The target is a BON domain-containing protein from Planctomycetota, possibly just one domain of it.

Target sequence: MQEESQSTDLCDRVQASLDRIVDISDFVCEQMSEGHVTISGRVASREESLMCGITARVIPGVSRVVNRIKARRQR

Starting nanobody, numbered sequentially along the chain: EVQLVESGGGVVQPGGSLRLSCAASGSSFSTSTMAWYRQAPGKQRELVALITPAGIPVSADSVKGRFTISRVNAKDTVYLQMNSLRPEDTALYYCYMLRKVGGGELPYWGQGTLVTVSS

The two are predicted to dock like this:
């Protein structure tokens, strides 16, 4: 039986959506407050980092995104 | 006060193509991010593609190379060109607008247009 927490539902949706868009190493999502998430991890390029922030913002329930995803390839 | 009207759904054989349209009314379309979501029977609604006000698209890996999102701001319309359709693409497709307002953004949904891919 897995533990399920109502407080992590938003980050679960964020992770699921981003996993379908881009390959992210060491992904972490933290809900800072209602609708406010901080995302971190590593992606292949700066473009992919920007795409993560853009995608997270459109996910229902998200009102603010702090994007700390870093590019492995500095461009 | 925003209304989103989808069209273009239908029944198509595997490998076929469809073009979905979503016309927005009563809104600031040109400043809003638009997206397409889909929901297959018994499954969660999932993001298919989005397009920013500047025209930057993002697509789910499962549709990359097959679906193309685009927008024409002069017509207040977003499109989803769907090529090489597969049975697993069968779903109700929803238009989504993240409308820029005052101090934030508000989500709006269309009612959906059904796409069925079957032989």
């Amino acid at each position: 039986m897995q533990e399920e927490s109502q407080s992590t539902d938003l980050c679960d949706r964020v992770q699921a959506s981003l996993d379908r868009i881009v390959d992210i190493s060491d992904f972490v999502c933290e809900q800072m407050s209602e609708g406010h998430v901080t995302i971190s991890g590593r992606v292949a390029s700066r473009e992919e980092s920007l795409m993560c922030g853009i995608t997270a913002r459109v996910i229902p329930g998200v009102s603010r995104v702090v994007n700390r995803i870093k590019a492995r390839r500095q461009r | 006060e925003v209304q989103l009207v989808e069209s273009g759904g239908g029944v198509v054989q595997p490998g076929g193509s469809l073009r979905l349209s979503c016309a927005a009314s009563g809104s600031s379309f040109s400043t809003s991010t638009m997206a397409w979501y889909r929901q297959a029977p018994g499954k969660q609604r999932e993001l298919v593609a989005l397009i920013t006000p500047a025209g930057i698209p993002v697509s789910a890996d499962s549709v990359k190379g097959r679906f193309t999102i685009s927008r024409v701001n002069a017509k207040d319309t977003v499109y989803l060109q769907m090529n090489s359709l597969r049975p697993e693409d069968t779903a109700l497709y929803y238009c989504y607008m993240l409308r820029k307002v005052g101090g934030g953004e508000l989500p709006y949904w269309g009612q959906g247009t059904l796409v069925t891919v079957s032989s």

Every structure and outcome here comes from computational prediction, and no binding was measured.

Step 1 substitutes S to F at position 59 in CDR2 and E to Y at position 105 in CDR3. Predicted binding is far weaker than for the starting design. Binder S59 only grazed target I21, while binder E105 formed a salt bridge with target R57, which neutral tyrosine cannot keep. The variant has no reliable placement, and either the lost charge or the added bulk could be responsible.

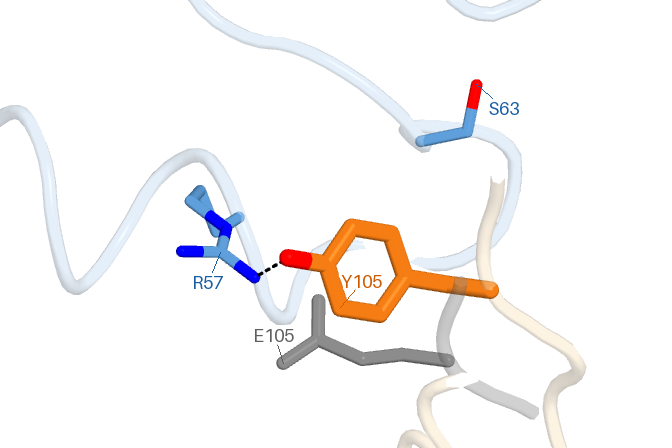
E to Y at position 105 near target R57 and S63, with the old side chain gray, the new one orange and target residues blue. These views use one predicted model apiece and draw its polar contacts as dashes; a bond that most other predictions lack is treated as absent in the text.

Step 2 changes P to N at position 57 in CDR2. It scores above the start and becomes the running best. Both residues merely brush target M51, but neighboring binder I56 now rests against target I54. Removing proline's backbone constraint may let the loop settle differently.

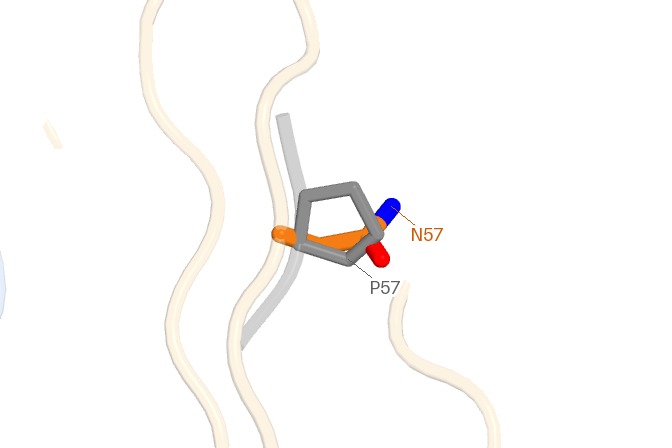
P to N at position 57, with no target residue near enough to draw.

Step 3 combines N to P at position 57 with V to I at position 58, both in CDR2. Predicted binding is about unchanged, so the running best stays. Isoleucine keeps valine's contacts with target I21 and M51 and also reaches I54. However, binder I56 leaves target I54, binder D61 leaves target I21, and position 57 no longer touches consistently. The larger side chain may offset the return to proline.

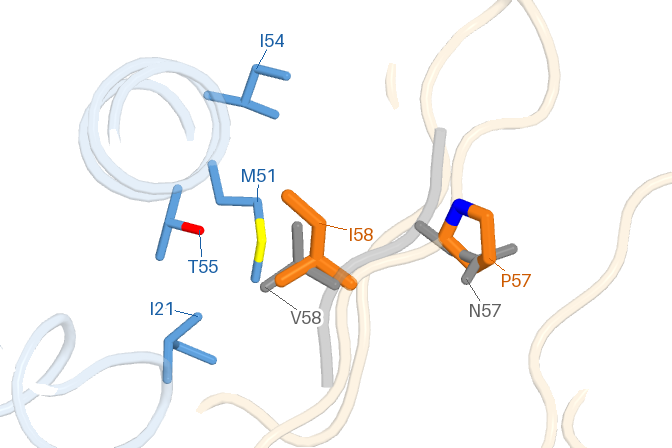
V to I at position 58 and N to P at position 57, with target I21, M51, I54 and T55.

Step 4 makes one CDR3 substitution, L to S at position 98. The variant scores far below the running best. Leucine lay against target R57 and V58, and with serine the model finds no dependable complex. A small polar group is probably a poor cover for the target's valine.

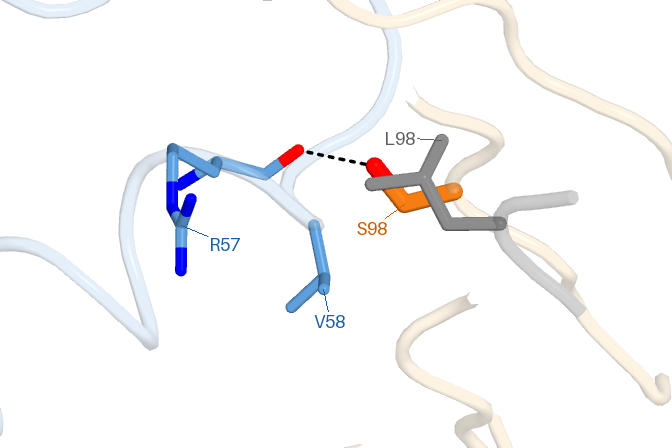
L to S at position 98, beside target R57 and V58.

Step 5 tries I to W at position 56 in CDR2. Predicted binding weakens. Isoleucine touched target I54, whereas tryptophan meets target E47 and L50. The large ring seems to trade a well-matched hydrophobic contact for a less suitable, partly charged surface.

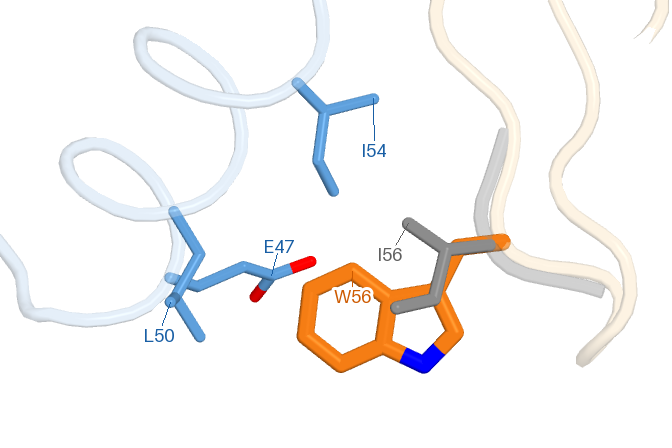
I to W at position 56, with target E47, L50 and I54.

Step 6 pairs L to Y at position 98 with G to D at position 103, both in CDR3. This scores far below the running best. Binder L98 covered target R57 and V58, and binder G103 had no lasting contact. The new placement is uncertain: tyrosine may crowd the site, or aspartate may disturb the loop.

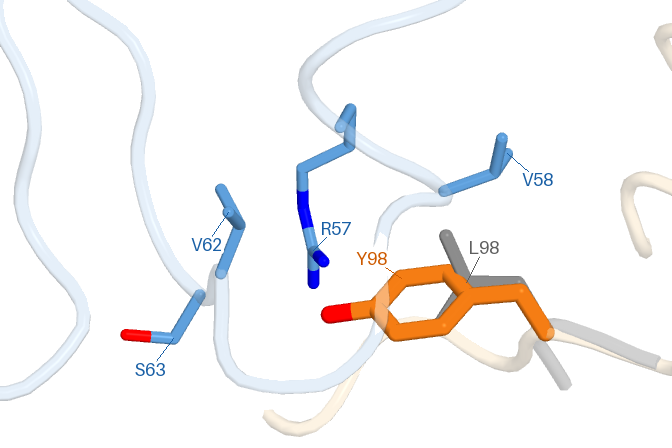
L to Y at position 98, overlaid on the earlier pose, with target R57, V58, V62 and S63.

Step 7 introduces S to W at position 59 and, in CDR3, Y to F at position 96. Predicted binding is weaker. Tryptophan, like serine, only skims target R20 and I21. Phenylalanine still touches target V58 but lacks the hydroxyl that hydrogen-bonded to its backbone. Binder L47 also loses target V58, binder L50 loses target T55, and binder K64 loses its hydrogen bond to the target I21 backbone. The missing hydroxyl is a plausible cause, though tryptophan may contribute.

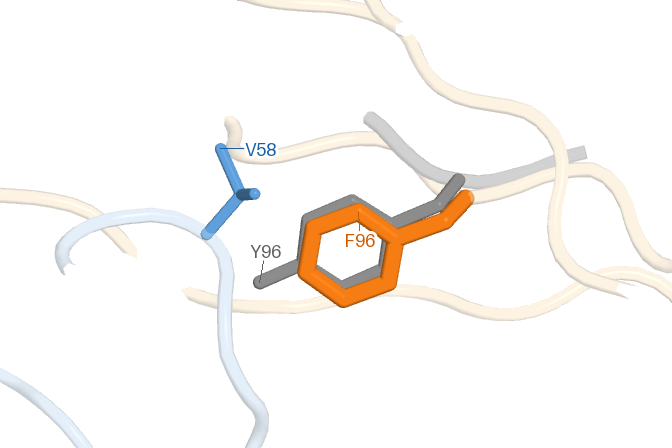
Y to F at position 96, next to target V58.

Step 8 changes V to N at position 58 and, in CDR3, G to E at position 104. The pair scores below the running best. Position 104 makes no stable contact either way. Asparagine still meets target I21 and M51, but a polar amide probably suits these hydrophobic residues less well. Binder L47 and L50 also let go of target V58, and binder D61 of target I21.

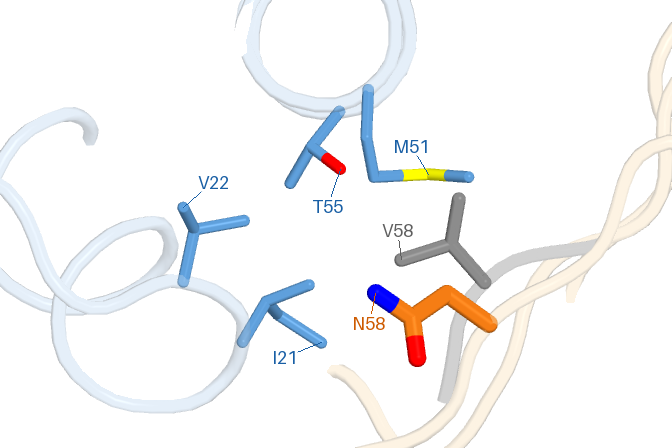
V to N at position 58, with target I21, V22, M51 and T55.

Step 9 tests V to A at position 58 with L to F at position 98. Predicted binding is much weaker. The binder's valine touched target I21 and M51, and its leucine touched target R57 and V58. With one shrunk and the other enlarged, no convincing pose emerges, and this step alone cannot separate their effects.

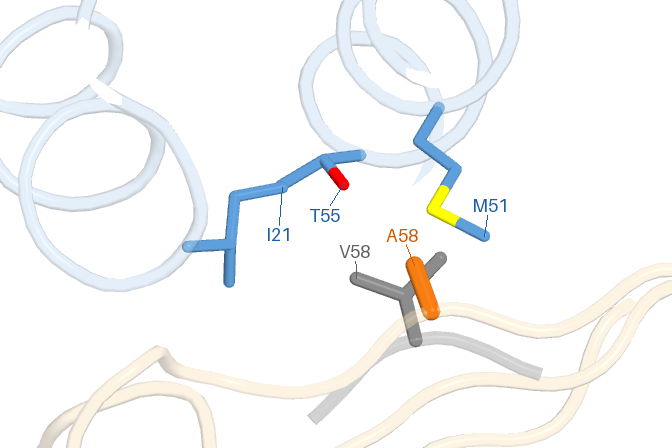
V to A at position 58, with target I21, M51 and T55.

Step 10 substitutes Y to I at position 96. The design scores far below the running best. Tyrosine both lay against target V58 and hydrogen-bonded to its backbone, and without it the binding arrangement is unresolved. Shorter, branched isoleucine likely cannot match the ring's reach, and it offers no side-chain hydrogen bond.

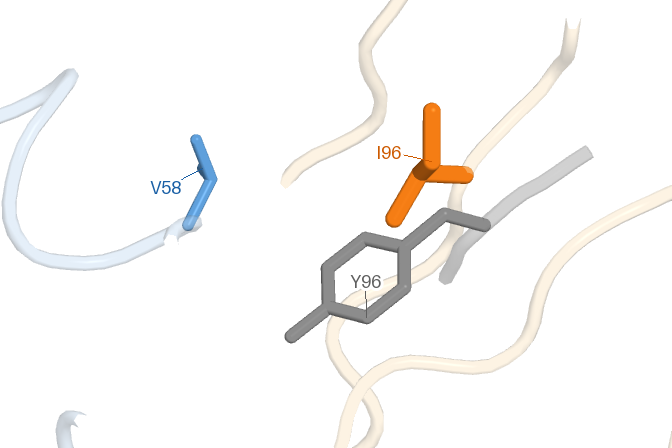
Y to I at position 96, beside target V58.

Step 11 joins L to I at position 50 in CDR2 with L to G at position 98. Predicted binding is far weaker. Binder L50 spanned target I54, T55 and V58, and binder L98 met target R57 and V58. The variant cannot be placed with confidence. Glycine strips away nonpolar surface, echoing step 4, although isoleucine's different branching may matter too.

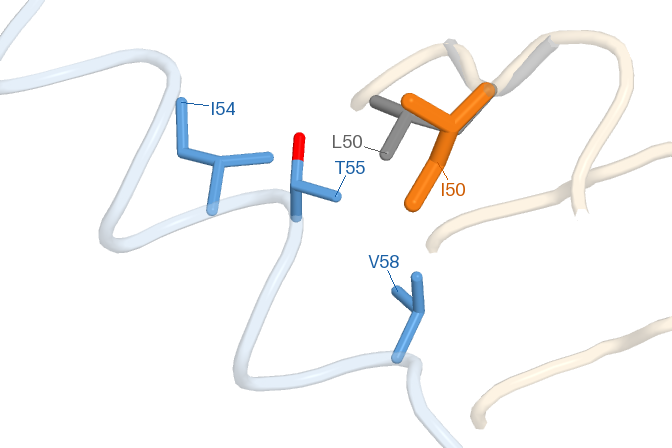
L to I at position 50, overlaid on the earlier pose, with target I54, T55 and V58.

Step 12 makes L to P at position 50 and Y to N at position 96. These score far below the running best. Both original residues touched target V58, with the leucine extending to target I54 and T55, and the new complex is poorly defined. Proline may distort the binder's strand, while asparagine removes the aromatic ring.

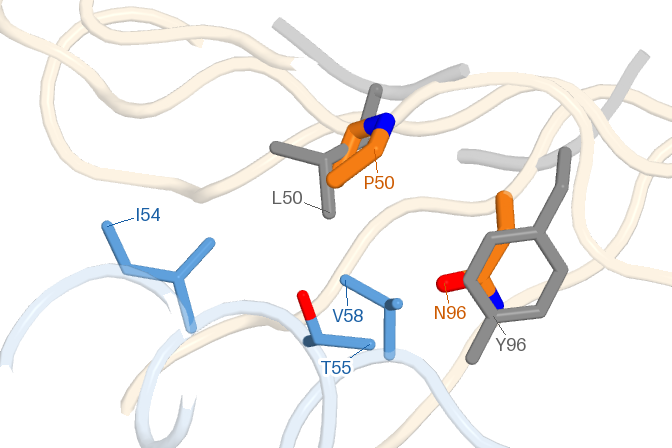
L to P at position 50 and Y to N at position 96, with target I54, T55 and V58.

Step 13 combines V to A at position 58 with L to P at position 98. Predicted binding is stronger, and this becomes the running best. Alanine keeps target M51 but gives up I21, and proline keeps target V58 but gives up R57. Binder A35 now reaches target V58, binder L47 reaches target I21, and binder Y96 reaches target P60. Meanwhile binder L50 and I56 leave target I54, and the D61 side of the binder packs less against target R20. Smaller nonpolar residues may allow closer seating. Step 9 had the same alanine, so proline suits this background much better than phenylalanine, but alanine's own contribution is unknown.

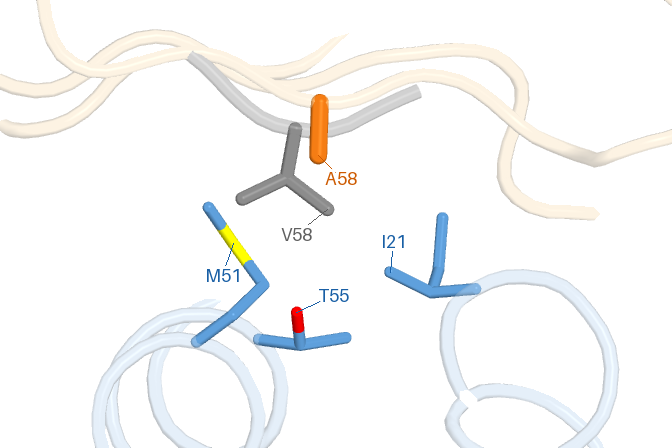
V to A at position 58, shown with target I21, M51 and T55.

Step 14 changes A to T at position 35 in CDR1 and N to Y at position 57. It scores below the running best. The binder adopts a different pose, with position 35 moving from target V58 to M51 and the faint contact at position 57 moving from target M51 to V58. Either larger residue might prevent the previous fit.

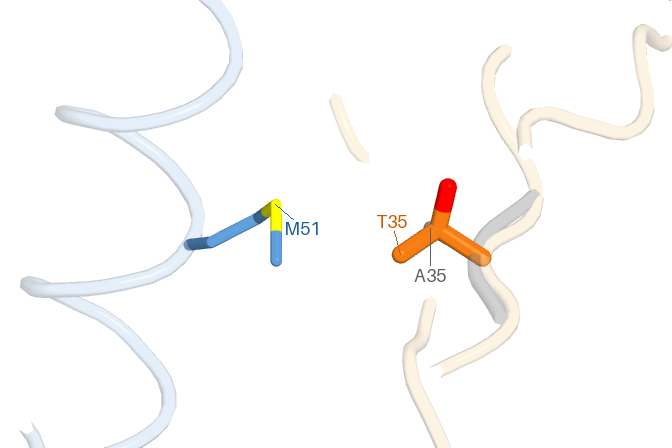
A to T at position 35 near target M51, with the old binder overlaid on the new pose.

Step 15 tries T to F at position 33 in CDR1 and V to D at position 101 in CDR3. Predicted binding is much weaker. Threonine sat against target V58, while the binder's valine lightly touched target R57 and S63. No trustworthy pose remains. The ring may be too large, and any attraction between aspartate and target R57 does not rescue the pair.

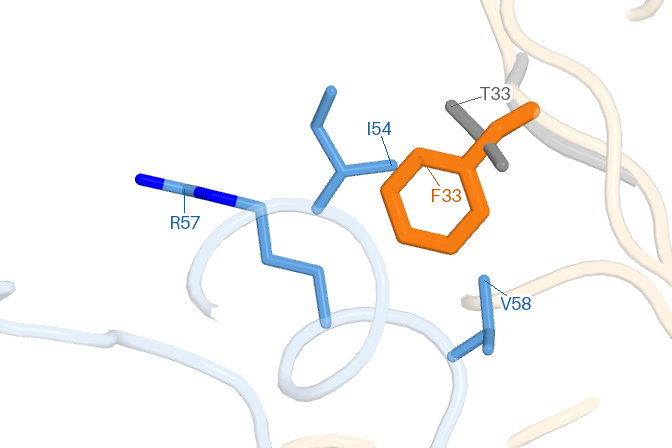
T to F at position 33, overlaid on the earlier pose, with target I54, R57 and V58.

Step 16 pairs T to R at position 33 with S to Y at position 59. The result scores far below the running best. Threonine touched target V58 and serine grazed target R20 and I21, but the variant's position is unclear. Arginine would bring positive charge near target R57 and a hydrophobic patch, and tyrosine's bulk may also interfere.

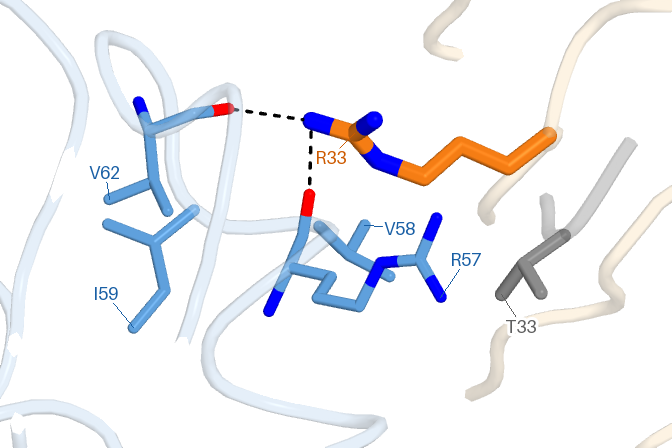
T to R at position 33, with target R57, V58, I59 and V62.

Step 17 substitutes T to I at position 33 and S to V at position 59. Predicted binding is stronger, making this the running best. Isoleucine keeps the contact with target V58, and valine remains at the fringe of target R20 and I21. The unchanged contacts do not explain the gain, though modest nonpolar side chains may suit these surfaces better than hydroxyls.

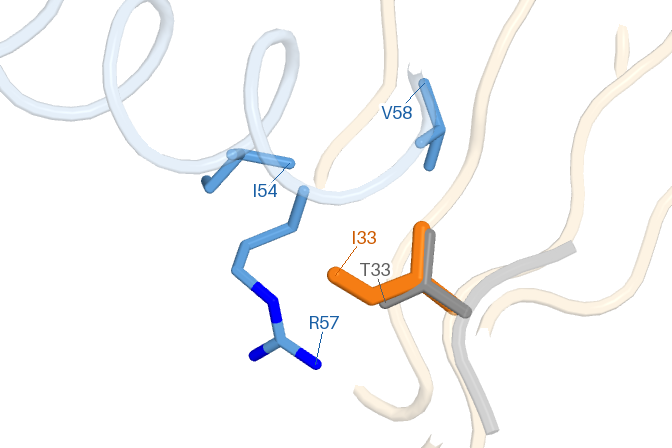
T to I at position 33, with target I54, R57 and V58.

The step 17 design is the best overall, scoring far above the start with a confidently predicted interface. It carries I33, N57, A58, V59 and P98 from steps 2, 13 and 17.

Final sequence: EVQLVESGGGVVQPGGSLRLSCAASGSSFSTSIMAWYRQAPGKQRELVALITPAGINAVADSVKGRFTISRVNAKDTVYLQMNSLRPEDTALYYCYMPRKVGGGELPYWGQGTLVTVSS

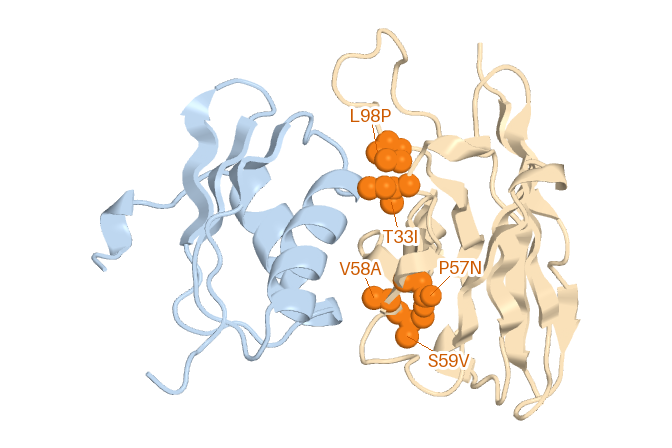
The final complex, with the target pale blue, the binder pale orange and side chains that differ from the start as orange spheres.

The predictions favor a closely fitted, mostly nonpolar surface around target V58, formed by binder I33, A35, L47, L50, Y96 and P98. Binder Y37, Y96 and W109 cover target P60, while binder L47, L50, T52 and A58 extend the contact across target I21, M51, I54 and T55. Polar anchors complete it: binder E46 forms a salt bridge with target R20, and binder Y37, D61 and R99 hydrogen-bond with target V58, R20 and R57, respectively.

Favored choices are tyrosine at binder position 96, proline or leucine at 98, leucine at 50, and small to medium aliphatic residues at 33, 35, 58 and 59. The predictions argue against serine at 98, isoleucine at 96 and tryptophan at 56. With less certainty, because the substitutions came in pairs, they also discourage aromatic rings at 33, 59 and 98, arginine at 33 and asparagine at 58.